Researcher: The target is a STAS/SEC14 domain-containing protein from Pseudomonadales, possibly just one domain of it.

Target sequence: MIAQEGYIRVTATTDINRTIAAQMADETTRRLKAENLEAALIDVRSRRNVEFASQNYHFANADVPALSLRKTDRIAVLADPDDDSHDFIEIVMRNTGYNLRIFRDEEEALAWLKI

Starting antibody Fv, with heavy (HC) and light (LC) chains each numbered sequentially: VH: QVQLQQSGAELVRAGSSVKMSCKASGYILSNALMNWVKQRPGQGLEWIGYIVPKHDYASYNEKFKGKTTLTVDRSSSTAYMQLRSLTSEDAAVYFCARDGSRSRRRSGIGMASWGQGTTLTVSS VL: DIQMTQTTSSLSASLGDRVTISCRASQDVQRDLNWYQQKPDGTVKLLIYYTYKLHSGVPSRFSGSGSGTDYSLTISNLEHEDIATYFCQQTFGAPYTFGGGTKLEIK

A model of the two together, with the target as the first chain:
């Protein structure tokens, strides 16, 4: 009777700096583990990444590796069609080995998560 | 619309360095990644790395760390690749290639614009 | 490193034919797979990205398919301008490796 979605959803409620990004990554990691899931949708529509590139690099190379996020987990980031402010996070996260991808269409993101 | 013009062929002595250029025209070099690719006869294509011009951030194929340095001059819309300590194994054609735009709801990224290539010959 | 294998290094076909070029990855690349065309003069163009998405200006007679480790490029109704070498590339994990290429000749 309980429907299993097969992914977790984490929605940004503010613009994103390194502190907010770290909080969202921690929540994502904890919920994936607690629910025994391997897929997450990070909804950042209507929010911009407002952080310096060096801090985004440190997020990907220090903050996230300190968590137990598995590099095989599928992390879909859903952004507005004309918002490129999150692009550098995808670059540095993938360069660090994480399976993170930006989408600008929710249906495409969910299809990639293979729910 | 984006065109990439690479510098001319180089003949350089083994042990020295070379710096080749890739000038973007048609718009300002920006967020899009500029990739560099090596092509030797019989070896196929090898991805060297990319630079993110907006952030002056470079990432390298481990095989090419120490061999290459990627830089960018945003004011002239020109990307550069320096190869050091040249050997005969560095003789190849080198391409710059820019990633496609993400503004049209695209997932995935292909290298949408390629330069014409710079031929490097290494002499003893 | 993820190895990309194109077992057919060269292939000959006639105008109007349909051909399929295969590409195999050493691990699942989750459709992060591109196809490029290199003309005899050395110019390189993107044909397909993300397995099946046609790049702007590419004729619809080019199509891509696959998943997991097995991918293919199909060219329908071959034309003389299709004489080229075709490379696959994975962008799932760095280094972003290419296949060895498949040279297409037309009689």
């Amino acid at each position: 009777m309980i429907a299993q979605e097969g992914y977790i959803r984490v929605t940004a409620t503010t613009d994103i700096n390194r502190t907010i990004a770290a909080q969202m990554a921690d929540e994502t990691t904890r919920r994936l583990k607690a629910e025994n899931l391997e897929a997450a949708l990070i909804d950042v529509r209507s929010r911009r990444n407002v952080e310096f590139a060096s801090q985004n690099y440190h997020f990907a190379n220090a903050d996230v590796p300190a968590l137990s996020l598995r590099k095989t987990d599928r992390i879909a980031v859903l952004a507005d069609p004309d918002d490129d402010s999150h692009d550098f996070i995808e670059i540095v996260m993938r360069n660090t080995g994480y399976n993170l991808r930006i989408f600008r269409d929710e249906e495409e993101a969910l299809a990639w998560l293979k729910i | 619309q984006v065109q990439l013009q690479q510098s001319g062929a180089e003949l350089v002595r083994a042990g020295s360095s070379v710096k080749m250029s890739c000038k973007a025209s048609g718009y300002i070099l920006s967020n899009a990644l500029m990739n560099w690719v090596k092509q030797r006869p019989g070896q196929g294509l090898e991805w060297i790395g990319y630079i993110v011009p907006k952030h002056d951030y470079a990432s390298y194929n481990e095989k090419f760390k120490g061999k290459t340095t990627l830089t960018v001059d945003r004011s002239s819309s020109t990307a550069y690749m320096q190869l050091r300590s040249l050997t005969s194994e560095d003789a190849a054609v080198y391409f710059c290639a820019r990633d496609g735009s993400r503004s049209r709801r695209r997932s995935g990224i292909g290298m949408a614009s390629w330069g014409q290539g710079t031929t490097l010959t290494v002499s003893s | 490193d993820i190895q990309m294998t194109q077992t057919t290094s060269s292939l000959s076909a006639s105008l109007g034919d349909r051909v399929t070029i295969s590409c195999r990855a050493s691990q699942d690349v989750q459709r992060d797979l591109n196809w490029y065309q290199q003309k005899p003069d050395g110019t390189v163009k993107l044909l397909i990205y993300y397995t099946y998405k046609l790049h702007s200006g590419v004729p619809s007679r080019f199509s891509g398919s696959g998943s997991g480790t097995d991918y293919s490029l199909t060219i329908s109704n071959l034309e003389h301008e299709d004489i080229a070498t075709y490379f696959c590339q994975q962008t799932f994990g760095a280094p972003y490796t290419f296949g060895g290429g498949t040279k297409l000749e037309i009689k």

Modeller: Every structure and binding effect here is computed, and none is measured.

Researcher: The first candidate is LC A94V, in CDR-L3. What does the alanine touch, and how does valine compare?

Modeller: LC Ala94 has no lasting contact with the target. The candidate is predicted to bind better and becomes the incumbent. Valine only grazes target Arg94, so it may fill a little spare room, though so faint a contact explains little.

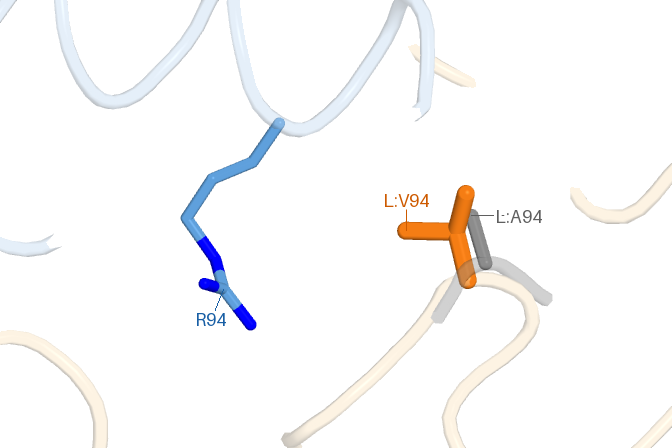
LC A94V beside target Arg94, with the old side chain in gray, the new one in orange and target residues in blue. Dashes in these pictures mark polar contacts in a single prediction; the discussion ignores those that don't recur across predictions.

Researcher: What about HC Y57K, in CDR-H2?

Modeller: HC Tyr57 lies against the target's own Tyr57, Phe88, Ile91 and Val92, and hydrogen-bonds to target Asn95. Lysine is predicted to weaken binding greatly, so the tyrosine stays. The variant has no reliable placement on the target. A flexible, charged chain is probably a poor substitute for a broad ring on this hydrophobic, helical surface.

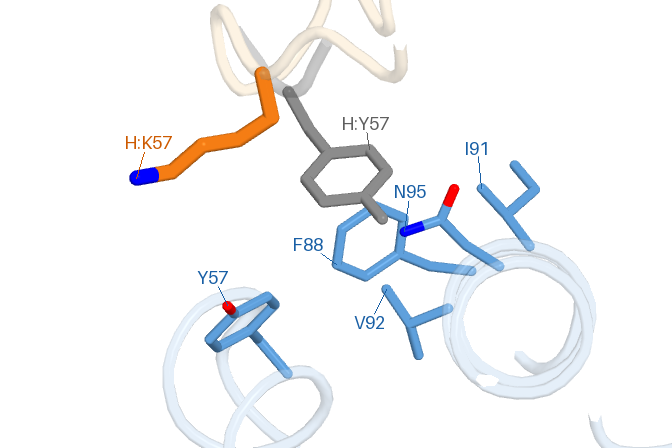
HC Y57K laid onto the earlier design's pose, with target Tyr57, Phe88, Ile91, Val92 and Asn95.

Researcher: How does the pair HC S103R/LC Q30L do?

Modeller: HC Ser103, in CDR-H3, makes no consistent contact, while LC Gln30, in CDR-L1, hydrogen-bonds to target Asn99 and Trp112. The pair comes out behind in the prediction and is dropped. The arginine forms a salt bridge with target Asp82, and the leucine rests against target Arg74 and Ile115. These may not repay the lost hydrogen bonds, but neither mutation can be blamed individually.

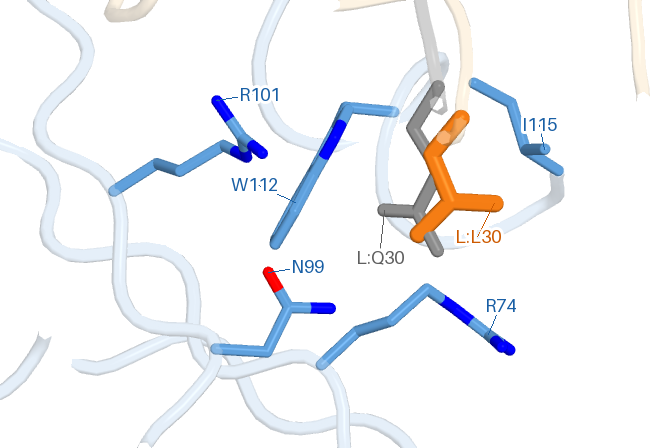
LC Q30L with target Arg74, Asn99, Arg101, Trp112 and Ile115.

Researcher: And HC L33F, in CDR-H1?

Modeller: HC Leu33 sits against target Ile91. With phenylalanine the modelled interaction gets much weaker, and the incumbent stands. The ring finds no stable contact, although HC Lys54 picks up a salt bridge with target Asp84. Both side chains are hydrophobic, so shape is the likely problem: the rigid ring may not fit where branched leucine does.

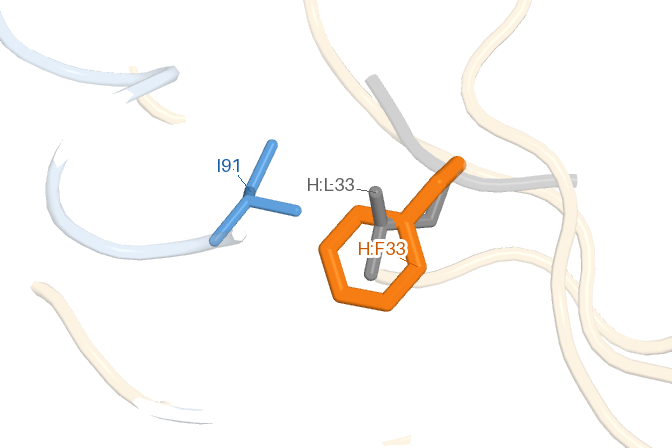
HC L33F beside target Ile91.

Researcher: What happens with LC G93Q, in CDR-L3?

Modeller: LC Gly93 just brushes target Arg94. Predicted binding is essentially unchanged, so glycine remains. The glutamine makes no regular contact, which suggests that its polar group has no partner within easy reach.

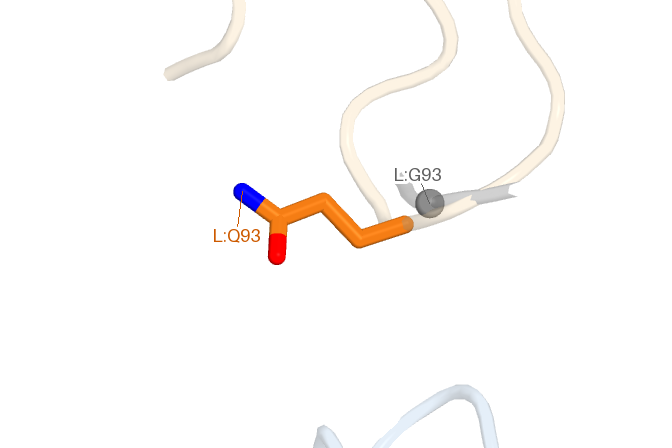
LC G93Q, with no target residue near enough to be drawn.

Researcher: Suppose we take LC Q30Y.

Modeller: That again replaces the glutamine hydrogen-bonded to target Asn99 and Trp112. Tyrosine is expected to help, and it joins LC Val94 in the incumbent. It packs against target Asn99, while LC Tyr50 now meets target Trp112 and LC Val94 meets target Asn95. The glutamine's hydrogen bonds therefore look dispensable, and the benefit may come from the ring together with a closer fit of the light chain.

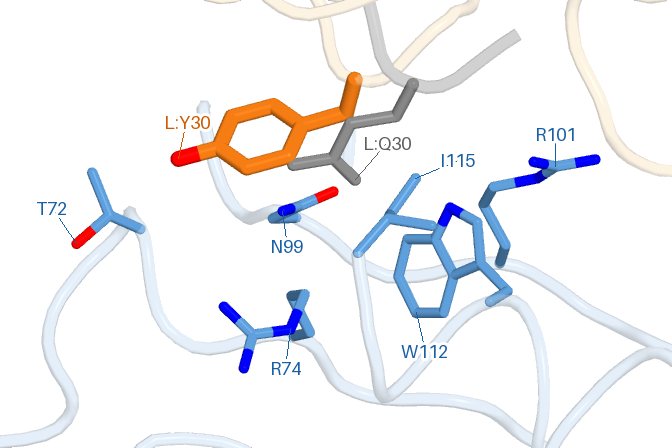
LC Q30Y among target Thr72, Arg74, Asn99, Arg101, Trp112 and Ile115.

Researcher: Where does HC R106Y, in CDR-H3, leave us?

Modeller: HC Arg106 leans on target Arg101, putting positive charges close together. The candidate comes out level in the prediction and is not kept. Tyrosine only skims target Arg104 and Glu108. HC Ser107 gains a hydrogen bond to the backbone of target Ile102, but HC Arg102 now presses against target Arg104. One like-charge pairing may simply have been traded for another.

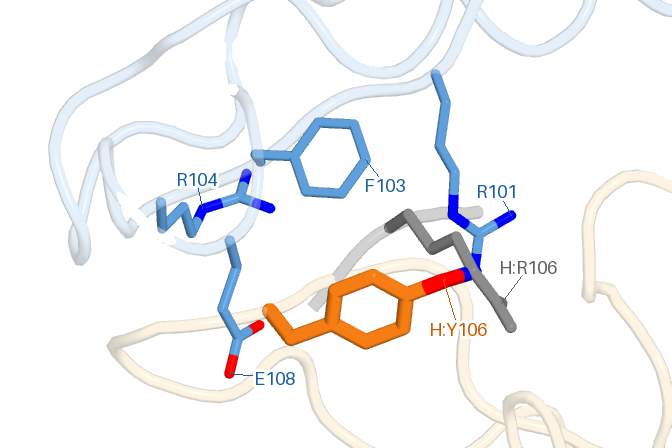
HC R106Y, with the old binder laid onto the new pose, near target Arg101, Phe103, Arg104 and Glu108.

Researcher: What does LC F92P do in CDR-L3?

Modeller: LC Phe92 hydrogen-bonds through its backbone to target Arg94 and packs against target Asn99. The modelled interaction is about as strong with proline, and phenylalanine is retained. Proline has only glancing contact with target Arg94 and Arg101, and LC Asp32 loses its salt bridge to target Arg94. Meanwhile, HC Arg105 and Ser107 gain backbone hydrogen bonds with target Arg104 and Ile102, respectively, which may offset those losses.

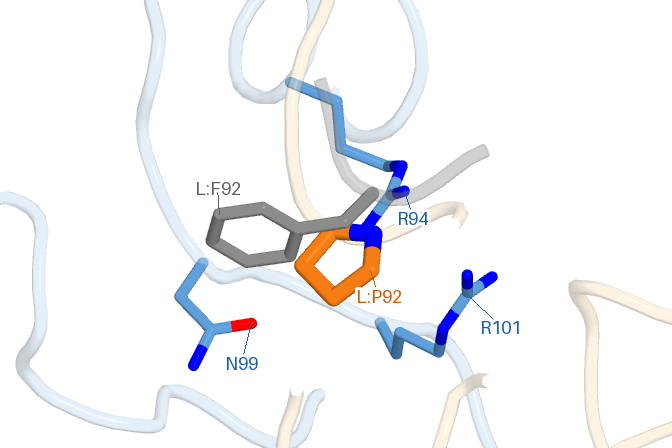
LC F92P with target Arg94, Asn99 and Arg101.

Researcher: How about LC R31N, in CDR-L1?

Modeller: LC Arg31 rests on Ile115, the last residue of the target sequence. This candidate is predicted to bind far worse, so arginine stays. Asparagine has no dependable contact, presumably because it is too short. LC Tyr30 gains packing on target Arg74, and HC Arg102 approaches the like-charged target Arg104. These shifts don't fully explain so large a drop.

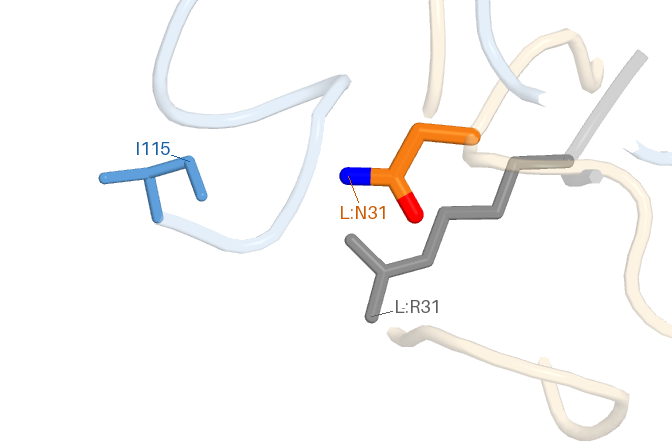
LC R31N beside target Ile115.

Researcher: What is the prediction for HC R106G?

Modeller: The incumbent still has this arginine against target Arg101. Glycine is predicted to strengthen binding and is carried forward. It only lightly touches target Ile102, Phe103 and Glu108. Charge relief alone seems insufficient, since tyrosine also removes the charge without a gain. Glycine's small size or backbone freedom may let the loop settle more comfortably.

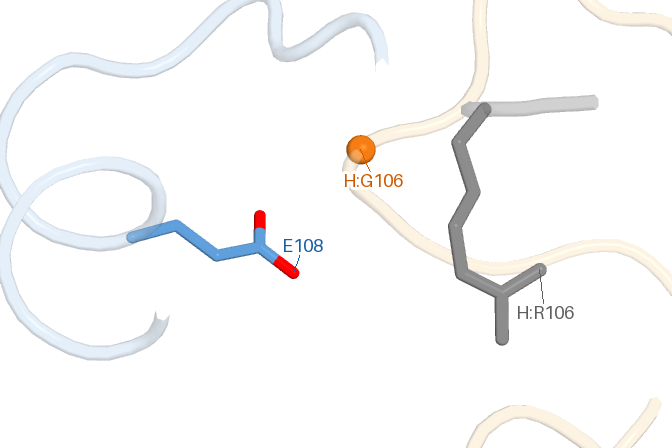
HC R106G, with the old binder laid onto the new pose, near target Glu108.

Researcher: And HC R102S/R104V, both in CDR-H3?

Modeller: HC Arg102 packs against target Asp87 and forms a salt bridge with target Glu90, whereas HC Arg104 just grazes target Pro81. Together the mutations are expected to hurt, and both arginines remain. Neither replacement keeps a contact. Losing HC Arg102's hold on the acidic residues is a plausible cause, but the pair doesn't isolate it.

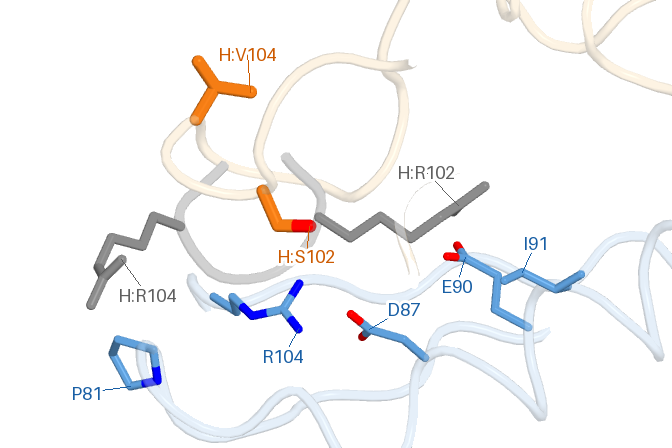
HC R102S/R104V with target Pro81, Asp87, Glu90, Ile91 and Arg104.

Researcher: How does HC S103D/LC T91R fare?

Modeller: HC Ser103 now lightly touches target Pro81 and Arg104, and LC Thr91, in CDR-L3, has a backbone hydrogen bond to target Arg94. The pair comes out ahead in the prediction, and both mutations enter the incumbent. The aspartate has no persistent contact. LC Arg91 keeps the backbone bond but sits near the like-charged target Arg101. HC Arg105 gains packing on target Glu108, while HC Arg102 exchanges its salt bridge with target Glu90 for packing against the positive target Arg104. These mixed changes don't explain the gain, and neither mutation can take the credit alone.

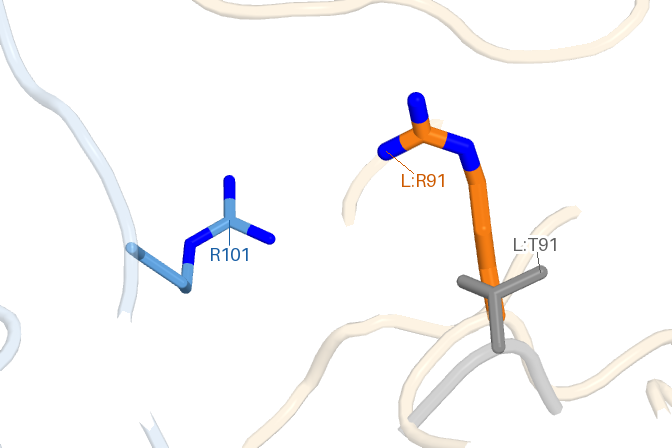
LC T91R beside target Arg101.

Researcher: What about HC R105K, in CDR-H3?

Modeller: HC Arg105 packs against target Asp105 and Glu108, and forms salt bridges with both and with target Glu107. Lysine makes no real difference to predicted binding and is not adopted. It keeps the packing without the salt bridges, and HC Asn31 gains contact with target Asp87. A long, positive side chain may be enough near this acidic patch.

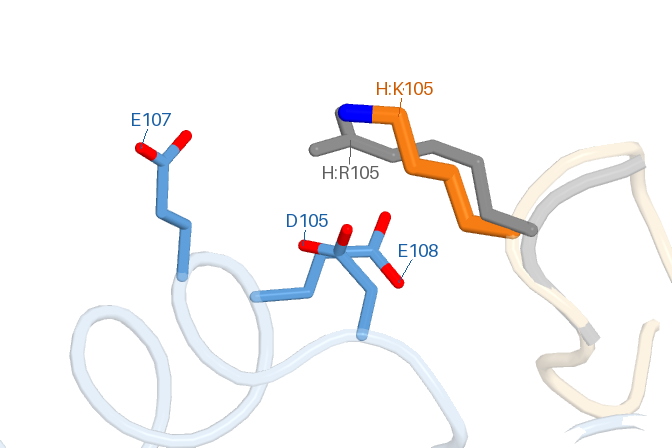
HC R105K with target Asp105, Glu107 and Glu108.

Researcher: And LC V94L?

Modeller: LC Val94 nestles against target Asn95. Leucine comes out far behind in the prediction, so valine stays. No trustworthy bound arrangement emerges, leaving the cause uncertain. Since valine improves on alanine, the site may have room for a compact branched side chain but not a longer one.

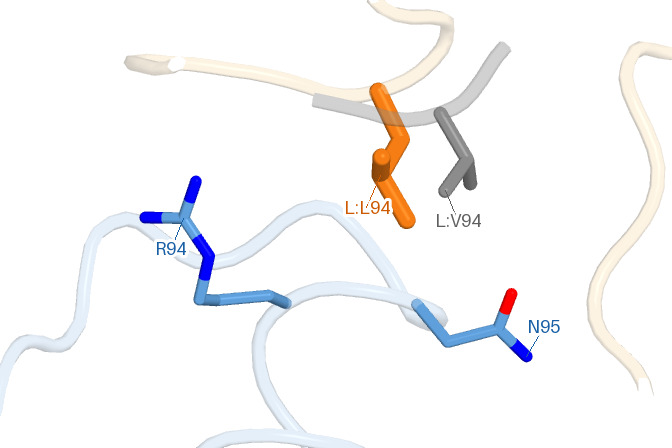
LC V94L with target Arg94 and Asn95.

Researcher: Which design is best overall?

Modeller: The incumbent, carrying HC S103D/R106G and LC Q30Y/T91R/A94V. It is predicted to bind far better than the start, and its modelled interface is confident.

Final sequence: VH: QVQLQQSGAELVRAGSSVKMSCKASGYILSNALMNWVKQRPGQGLEWIGYIVPKHDYASYNEKFKGKTTLTVDRSSSTAYMQLRSLTSEDAAVYFCARDGSRDRRGSGIGMASWGQGTTLTVSS VL: DIQMTQTTSSLSASLGDRVTISCRASQDVYRDLNWYQQKPDGTVKLLIYYTYKLHSGVPSRFSGSGSGTDYSLTISNLEHEDIATYFCQQRFGVPYTFGGGTKLEIK

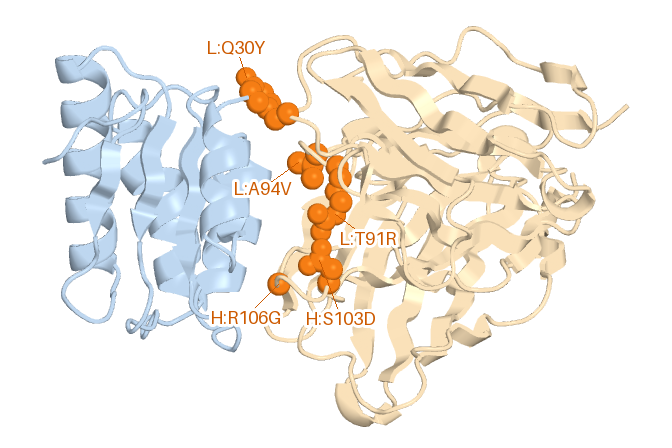
The whole final complex, with the target in pale blue, the binder in pale orange and side chains that differ from the start as orange spheres.

Researcher: So what does this target want from a binder?

Modeller: The predictions favor well-fitted hydrophobic and aromatic cover for the helical patch around target Phe88 and Ile91. HC Leu33, Tyr50, Val52, His55 and Tyr57 supply it, while HC Tyr50, Tyr57 and Ser59 hydrogen-bond to target Asn95. On the light chain, they favor tyrosine at 30 against target Arg74 and Asn99, a long arginine at 31 reaching target Ile115, and compact valine at 94.

Charges are largely matched in the model. LC Asp32 pairs with target Arg94 and Arg101, LC Lys53 with target Glu108, and HC Arg102 with target Asp87. HC 105 faces an acidic patch and accepts arginine or lysine. Glycine is preferred at HC 106, and HC Asp103 and LC Arg91 are supported only as a pair.

The predictions argue most strongly against lysine at HC 57, phenylalanine at HC 33, asparagine at LC 31 and leucine at LC 94, and also against removing HC Arg102 and Arg104 together. Even a hydrophobic replacement appears to need the right size and shape.